A nanobody against a VCBS repeat-containing protein

A surface that mixes oily side chains with charges and exposed backbone sets a binder two tasks. It must cover the nonpolar groups, and it must offer a partner to each polar group that it takes away from water. Such was the site considered here, a patch of helix, strand and loop on a VCBS repeat-containing protein from Aliiroseovarius, of which the sequence may be only one domain. The binder was a nanobody of 119 residues.

Target: MSRFQIVKPVLSASLIGGIASALVMGSAGLSQEGTGQGYGANRSAAFAPALAAYEAELAQDCAAFEKGELHIAPGGLQSVADFNGDGITDPVLDTGVYSCSSMASFNRGTGGRVITVFVSDQTAEQGYQRFEFLGEGKVIVSLGDRAILLLAQHGSGCGRSGAEICFGAYSWSEGAFISLGGEVTPVR

Starting nanobody: QVQLVESGGGLVQAGGSLRLSCAASGSVSNILQMGWYRQAPGKQRELVAAIVGGVDIYYADSVKGRFTISRDNAKNTVYLQMNSLKPGDTAVYYCNLKMIPGGRLYNYWGQGTQVTVSS

Predicted complex (target, then binder):
Amino acid sequence: MSRFQIVKPVLSASLIGGIASALVMGSAGLSQEGTGQGYGANRSAAFAPALAAYEAELAQDCAAFEKGELHIAPGGLQSVADFNGDGITDPVLDTGVYSCSSMASFNRGTGGRVITVFVSDQTAEQGYQRFEFLGEGKVIVSLGDRAILLLAQHGSGCGRSGAEICFGAYSWSEGAFISLGGEVTPVR
Amino acid sequence: QVQLVESGGGLVQAGGSLRLSCAASGSVSNILQMGWYRQAPGKQRELVAAIVGGVDIYYADSVKGRFTISRDNAKNTVYLQMNSLKPGDTAVYYCNLKMIPGGRLYNYWGQGTQVTVSS
């Protein structure tokens, strides 16, 4: 798969959520109007090309099976972390919001669905490098100055039997995510 | 590193059968999806058959009832049994493997094997 057709990005109502989930404007009242003060933390316009490229790839994969159409539900994008500490928000996308009309299990498996982290990287073609995980859900936690990605994972994703559920904890170190090990039991 | 090697292609008369094999070499774990794509000249690559999550099997409508995908986990090999072949099945067939061995998604492709069905 060495070439993309140009495909119109498909954005969920949540991504436009009030028209601009890429614009966090519906959430904090007026806060995003002065994005000049928010450096890279509120640079959703800078992220849009990377998201569009990713959605084009998903659309192409979906269309490869019976000319499927990719659909987007709201609520998959979380843009509150800075994993590499460069002052630019690193969005986390739960691809469970994407469905393919021709394939009910699209981008999913026994271990859950793909969770994609876009880490800002000015040398990357679209300004972000992608890191992809298999998970059943995600939580981003601030621990001091560090952002930690917690993934609810099938046991096979963390070295246990496939029937057991666990949480993987990941932090950024020297250009990649590293597993912190351990087990996190959900509170209620 | 994982390398996929397809075999079993060739020339066959319409109505005949072929069995494609795709052997994965290297460290394979936590397979999300394994499947067969095909690409005929001048056409886009299409997914022909896939096993998703180890349990869900998909076939393109054009091959349903004629093709069967299966796997041998001990050999890290996926097969495509192709029966009642038609000239329209002529294409390069590619094996595809998606896996998450350590919480990262890797997407591997084979080099392709030619299937030619003569009328």
């Amino acid at each position: 798969m060495s070439r993309f057709q140009i495909v119109k990005p498909v954005l969920s109502a949540s991504l436009i959520g009030g028209i601009a989930s890429a614009l966090v404007m519906g959430s904090a009242g007026l806060s995003q109007e002065g994005t000049g003060q928010g450096y890279g933390a509120n640079r959703s316009a800078a992220f849009a090309p990377a998201l569009a490229a990713y959605e084009a790839e998903l659309a192409q994969d979906c269309a490869a099976f019976e000319k499927g159409e990719l659909h987007i539900a709201p609520g998959g994008l979380q843009s509150v972390a800075d994993f590499n500490g460069d002052g630019i928000t690193d969005p986390v996308l739960d691809t469970g919001v994407y469905s393919c009309s021709s394939m009910a299990s699209f981008n999913r498996g026994t271990g859950g669905r793909v969770i994609t982290v876009f880490v800002s990287d000015q040398t990357a073609e679209q300004g972000y490098q992608r890191f992809e995980f298999l998970g059943e859900g995600k939580v981003i936690v601030s621990l001091g100055d560090r952002a930690i990605l917690l993934l609810a994972q099938h046991g096979s994703g963390c070295g246990r039997s496939g029937a057991e559920i666990c949480f993987g904890a990941y932090s950024w170190s020297e250009g990649a995510f590293i597993s912190l090990g351990g087990e996190v039991t959900p509170v209620r | 590193q994982v390398q996929l090697v397809e075999s079993g292609g060739g020339l066959v008369q319409a109505g005949g059968s072929l069995r494609l094999s795709c052997a994965a070499s290297g460290s394979v774990s936590n397979i999300l999806q394994m499947g067969w794509y095909r690409q005929a000249p001048g056409k886009q690559r299409e997914l022909v058959a896939a096993i998703v999550g180890g349990v869900d099997i998909y076939y393109a409508d054009s091959v349903k009832g004629r093709f069967t995908i299966s796997r041998d986990n001990a050999k890290n090999t996926v097969y495509l049994q192709m029966n009642s072949l038609k000239p329209g099945d002529t294409a390069v067939y590619y094996c595809n493997l998606k896996m998450i061995p350590g919480g990262r998604l890797y997407n591997y492709w084979g080099q392709g094997t030619q299937v030619t069905v003569s009328s």

All structures and outcomes here were computed, and none was measured in an experiment. Residues are numbered sequentially along each chain, not by an antibody scheme.

In the starting model, the binder's CDR2 lay against the target loop around S105, and its CDR3 touched the target strand from F131 to L134. Binder L32 in CDR1 met target R108, while the framework reached target A64, F65 and E66. At each step, a script made one or two swaps in the best nanobody so far, called the baseline.

The first step combined G53S in CDR2 with I100E in CDR3. The glycine's backbone had hydrogen-bonded to target T110, and the isoleucine had rested on target L134. The predicted interface was far less stable, and the baseline stood. The variant could not be placed reliably on the target. A carboxylate beside a leucine is a plausible liability, since it sheds water without gaining a partner, but the serine may have contributed.

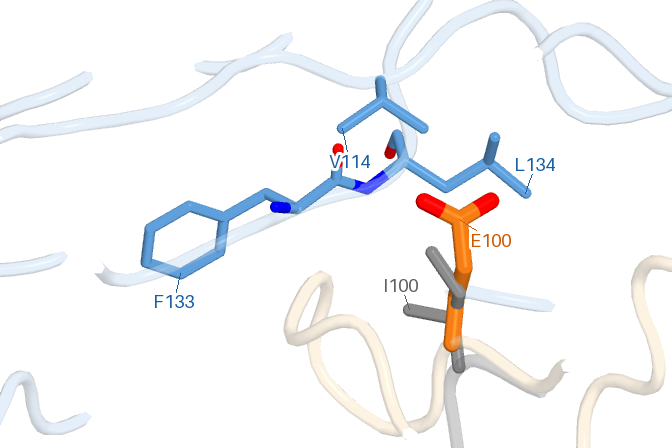
I100E near target V114, F133 and L134, with the variant laid onto the earlier pose; in the close-ups the old side chain is gray, the new one orange and the target's residues blue. Here and below, any dashes link polar atoms that lie close in one sampled model; the text follows the consensus of the predictions, so the two can differ.

The second step paired S29T in CDR1 with L105A in CDR3. The serine had no lasting contact, and the leucine lay against target E132. The pair appeared to improve predicted binding, and both swaps entered the baseline. The threonine remained uninvolved and the alanine still touched E132, but the binder shifted, bringing its L32 to target N107 and its V52 to target M103. Removing a leucine from beside an acid may have eased the fit, although neither swap was tried alone.

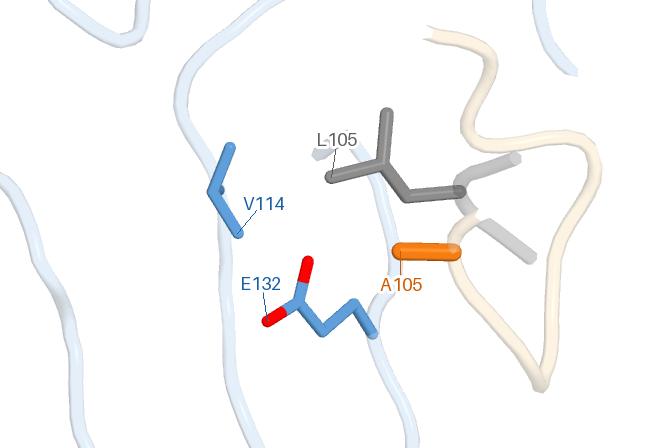
L105A beside target V114 and E132.

Next came R104Y in CDR3, where the arginine had lain against target F131. The modelled interface was likely far worse than that of the baseline, and the swap was dropped. The tyrosine touched target F4 as well as F131, and in a shifted pose binder Y106 and W109 reached target V7 and V10. Meanwhile, binder V52 left target M103, and the backbone of binder D61 lost its hydrogen bond to target E66. The new nonpolar contacts seemed a poor exchange for the original seating.

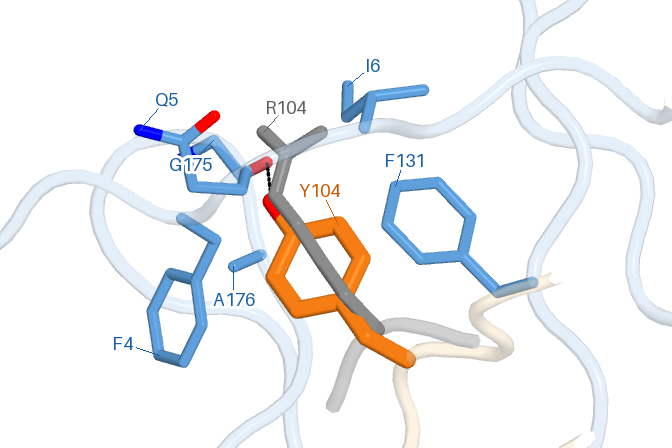
R104Y near target F4, Q5, I6 and F131, with the old binder laid onto the new pose.

The fourth step joined Y58I in CDR2 to I100L. The tyrosine had covered target F65 and M103 and hydrogen-bonded to target S105 and the backbone of A104 and S105. The isoleucine had by then touched target V114, E132, F133 and L134. What stood out was a large fall in predicted binding, so neither swap was kept. Binder I58 retained the nonpolar contacts but none of the hydrogen bonds, and L100 missed F133. As the pose moved, binder R104 bonded to the backbone of target G175, while V52 and A105 lost contacts. The missing tyrosine hydroxyl was a likely cause, though the leucine's altered branching could also have mattered.

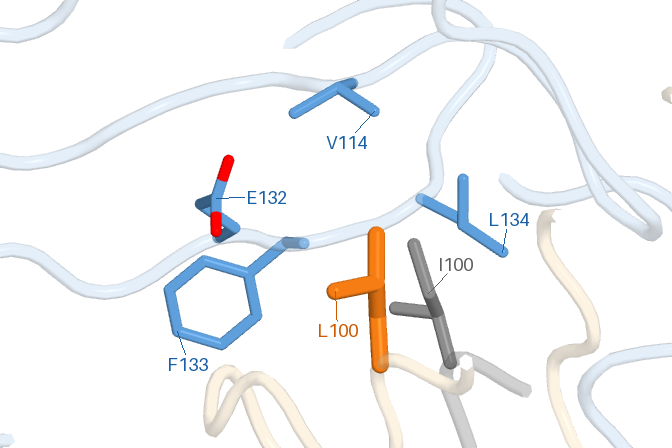
I100L among target V114, E132, F133 and L134.

The fifth step replaced two glycines, through G53V and G102R in CDR3. The first had grazed target R108, G109 and T110, and the second target E132 and F133. This variant was expected to be less able to bind and was set aside. The valine only brushed T110, and the arginine found no steady partner despite the nearby acid. The binder moved, losing the hydrogen bond from its D56 to target S105 along with contacts made by its L32 and V52. Bulk in either loop may have pushed it out of place.

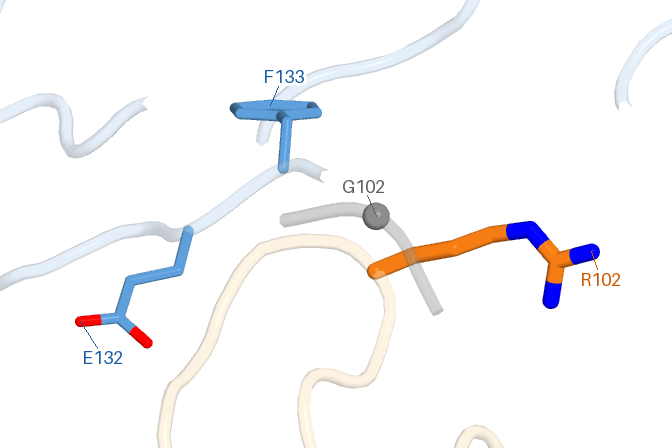
G102R near target E132 and F133.

The sixth step brought V55T in CDR2 and G103S in CDR3. The valine had no regular contact, whereas the glycine shared a backbone hydrogen bond with target E132. Predicted binding moved upward, and both swaps were carried forward. The threonine stayed clear of the target. The serine kept the backbone bond and added contact with target F133. A small side chain may have filled spare room and steadied the loop, but its effect could not be separated from that of V55T.

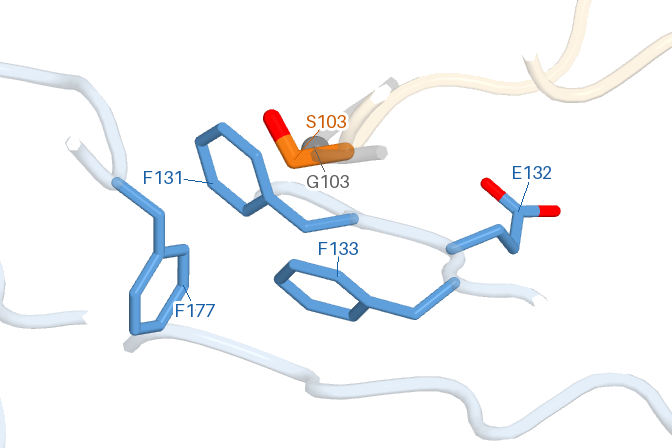
G103S beside target F131, E132, F133 and F177.

The seventh step tried G53A alone, at the glycine that skimmed target R108, G109 and T110. The modelled interface was about as stable as before, and the baseline was unchanged. The alanine settled against target G109, while binder Y58 lost some packing with target S105. There seemed to be room for a methyl group, but little to gain from it.

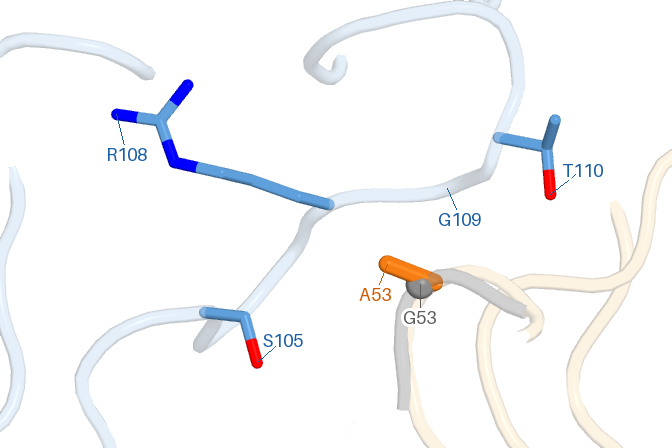
G53A near target S105, R108, G109 and T110.

The eighth step combined Y58N with S103Y. The tyrosine had held target F65, M103, A104 and S105, and the serine had met target E132 and F133. The swaps appeared to impair predicted binding severely and were discarded. No dependable pose emerged. Asparagine can form hydrogen bonds but lacks tyrosine's reach and broad face, and a ring at binder position 103 may have crowded the target strand.

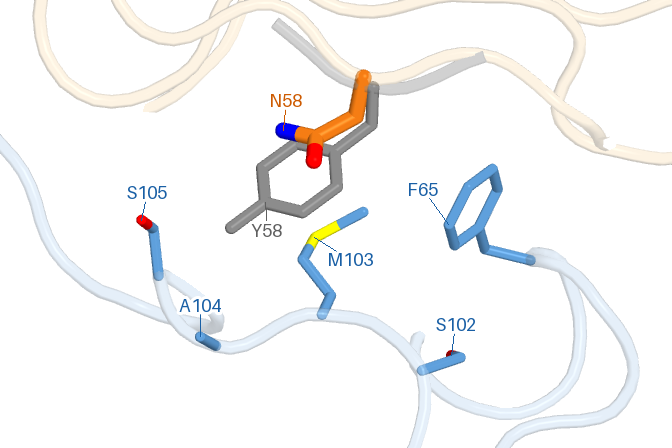
Y58N near target F65, M103, A104 and S105, with the variant laid onto the earlier pose.

In the ninth step, N30Y in CDR1 accompanied Y58A. The asparagine had touched target L134, and the tyrosine had spanned target F65 and the loop from M103 to S105. The computed interface was likely far poorer than the baseline's, which remained in place. The binder's position was again uncertain. Alanine could supply neither ring nor hydroxyl, which may have been enough, and the part played by N30Y stayed unknown.

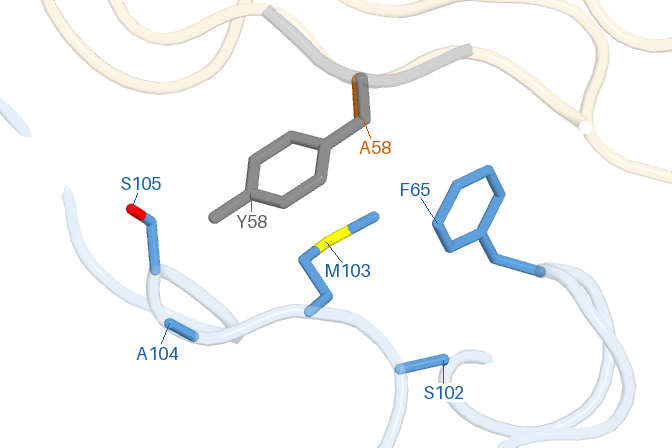
Y58A near target F65, M103, A104 and S105, with the variant laid onto the earlier pose.

The tenth step paired Y58V, at the same tyrosine, with K98L in CDR3, where the lysine had formed a salt bridge with target D61. The notable result was a steep drop in predicted binding, and the pair was not adopted. No convincing complex was obtained. Both swaps put plain hydrocarbon where a polar group had found a partner, so either could have been responsible.

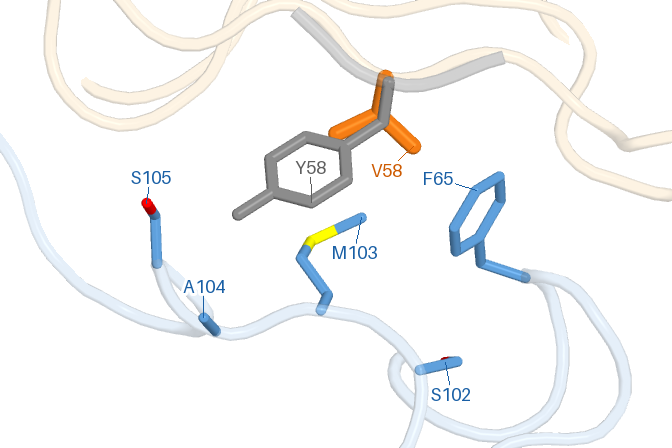
Y58V near target F65, M103, A104 and S105, with the variant laid onto the earlier pose.

The eleventh step was L32Y, at a leucine that nestled against target R108 and V114. The variant was expected to be far less able to bind, and leucine was retained. Its placement was too uncertain to assign contacts. Because this swap came alone, the loss belonged to it, and a reasonable inference was that the longer, rigid ring did not fit the leucine's space.

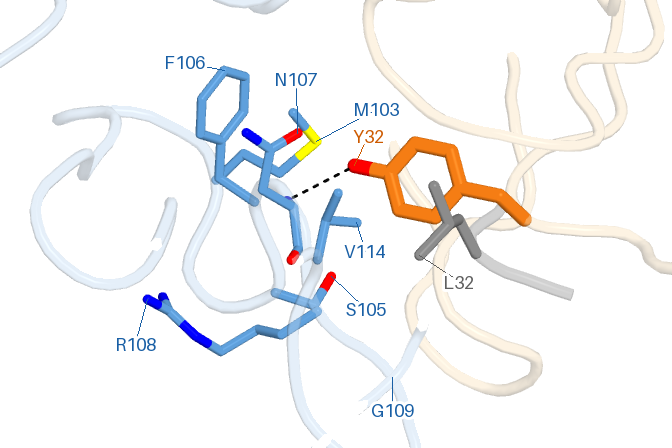
L32Y near target N107, R108, G109 and V114.

The twelfth step was A105R, at the alanine touching target E132. The direction of predicted binding was upward, and the arginine joined the baseline. It kept contact with E132, formed a salt bridge with it and hydrogen-bonded to target N107. The pose adjusted so that binder L47 reached target M103 and binder R104 bonded to target Q129. In exchange, binder V52 left M103, I100 left target F133, and R104 lost a backbone bond to E132. With leucine, alanine and arginine all tried here, complementary charge seemed to matter more than size.

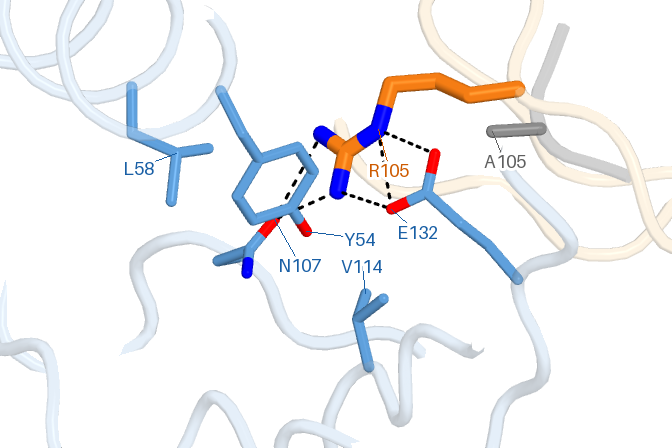
A105R among target Y54, L58, N107, V114 and E132.

The thirteenth step was S103T. The serine lay against target F131 and F133 and shared a backbone bond with target E132. The interface was predicted to be about equally stable, so serine stayed. Threonine reproduced all these contacts, although binder I100 lost touch with target L134. The extra methyl presumably mattered little to a residue attached through its backbone.

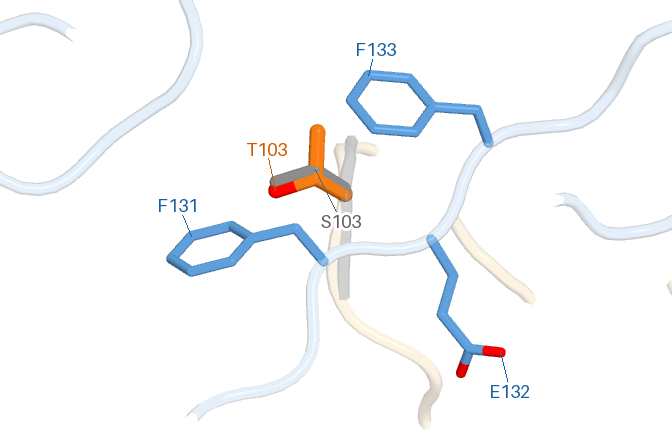
S103T beside target F131, E132 and F133.

The fourteenth step was Q33V in CDR1, where the glutamine only brushed target M103. The swap appeared to weaken predicted binding and was left out. The valine made no steady contact. Binder V52, I100 and R104 recovered the contacts given up with A105R, but binder L47 lost both M103 and its backbone bond to target A64, and binder K98 lost its salt bridge to target D61. The glutamine may have supported the pose indirectly, since its own slight contact did not explain the result.

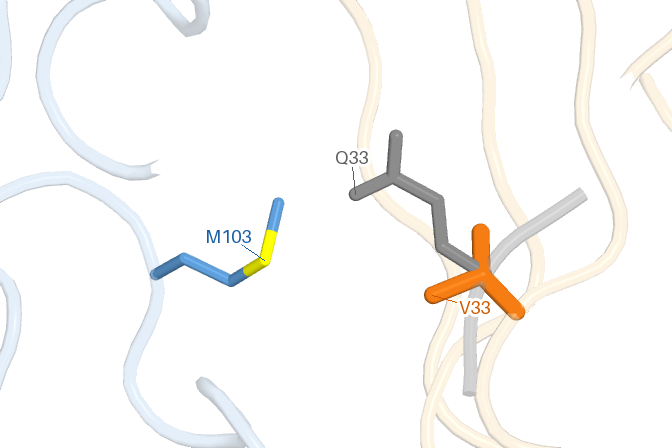
Q33V near target M103.

The fifteenth step was G102A, at a glycine in faint contact with target E132. The modelled interface was likely on a par with the baseline's, and glycine was kept. The alanine had no persistent contact, which suggested that a small residue here contributed little directly.

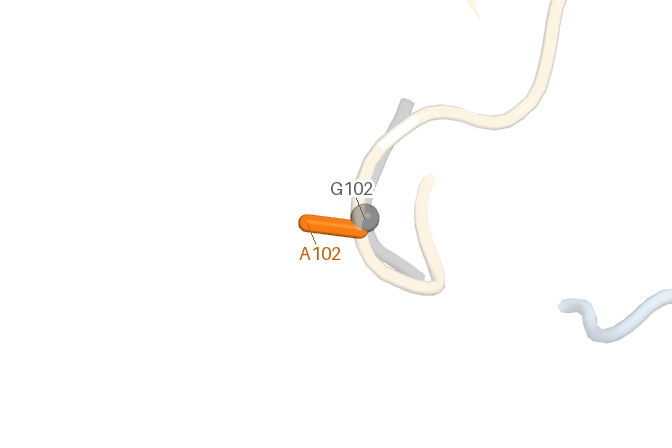
G102A, with no target residue close enough to be drawn.

The best design overall was the one reached at the twelfth step, differing from the start by S29T, V55T, G103S and L105R. It was predicted to bind far better than the starting nanobody, with a confidently modelled interface.

Final nanobody: QVQLVESGGGLVQAGGSLRLSCAASGSVTNILQMGWYRQAPGKQRELVAAIVGGTDIYYADSVKGRFTISRDNAKNTVYLQMNSLKPGDTAVYYCNLKMIPGSRRYNYWGQGTQVTVSS

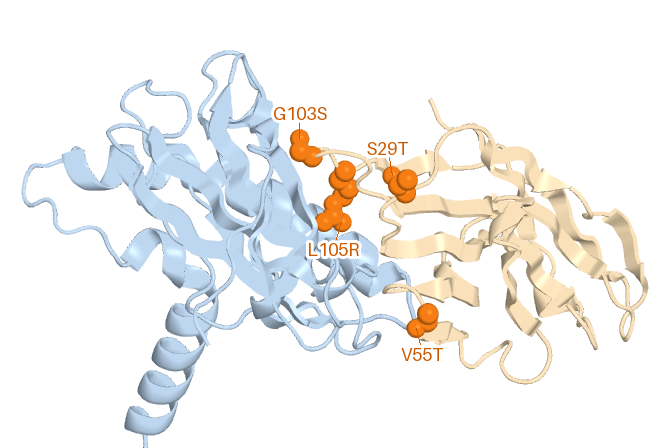
The final complex, with the target pale blue, the binder pale orange and the side chains that differ from the start shown as orange spheres.

The predictions favored a binder that held two parts of this target together. On the side of target F65 and the S105 loop, they favored tyrosine at binder position 58, offering both a ring and a hydroxyl, supported by binder L47, V52 and D56. Every variant lacking that tyrosine fared far worse, though each carried a second swap. Along the target strand, they favored a branched hydrocarbon at binder 100, where isoleucine remained, serine or threonine at 103, and arginines at 104 and 105, the latter pairing with target E132. The favored design also kept leucine at binder 32, glutamine at 33 and a lysine at 98 facing target D61, while glycine or alanine served at 53 and 102.

The clearest things to avoid, by these predictions, were tyrosine at binder 32 or 104 and valine at 33. Paired swaps also cast doubt on an acid at 100 and on bulk at 53 or 102. New contacts seemed to help most when they matched the target's polar groups and left the binder's other anchors in place.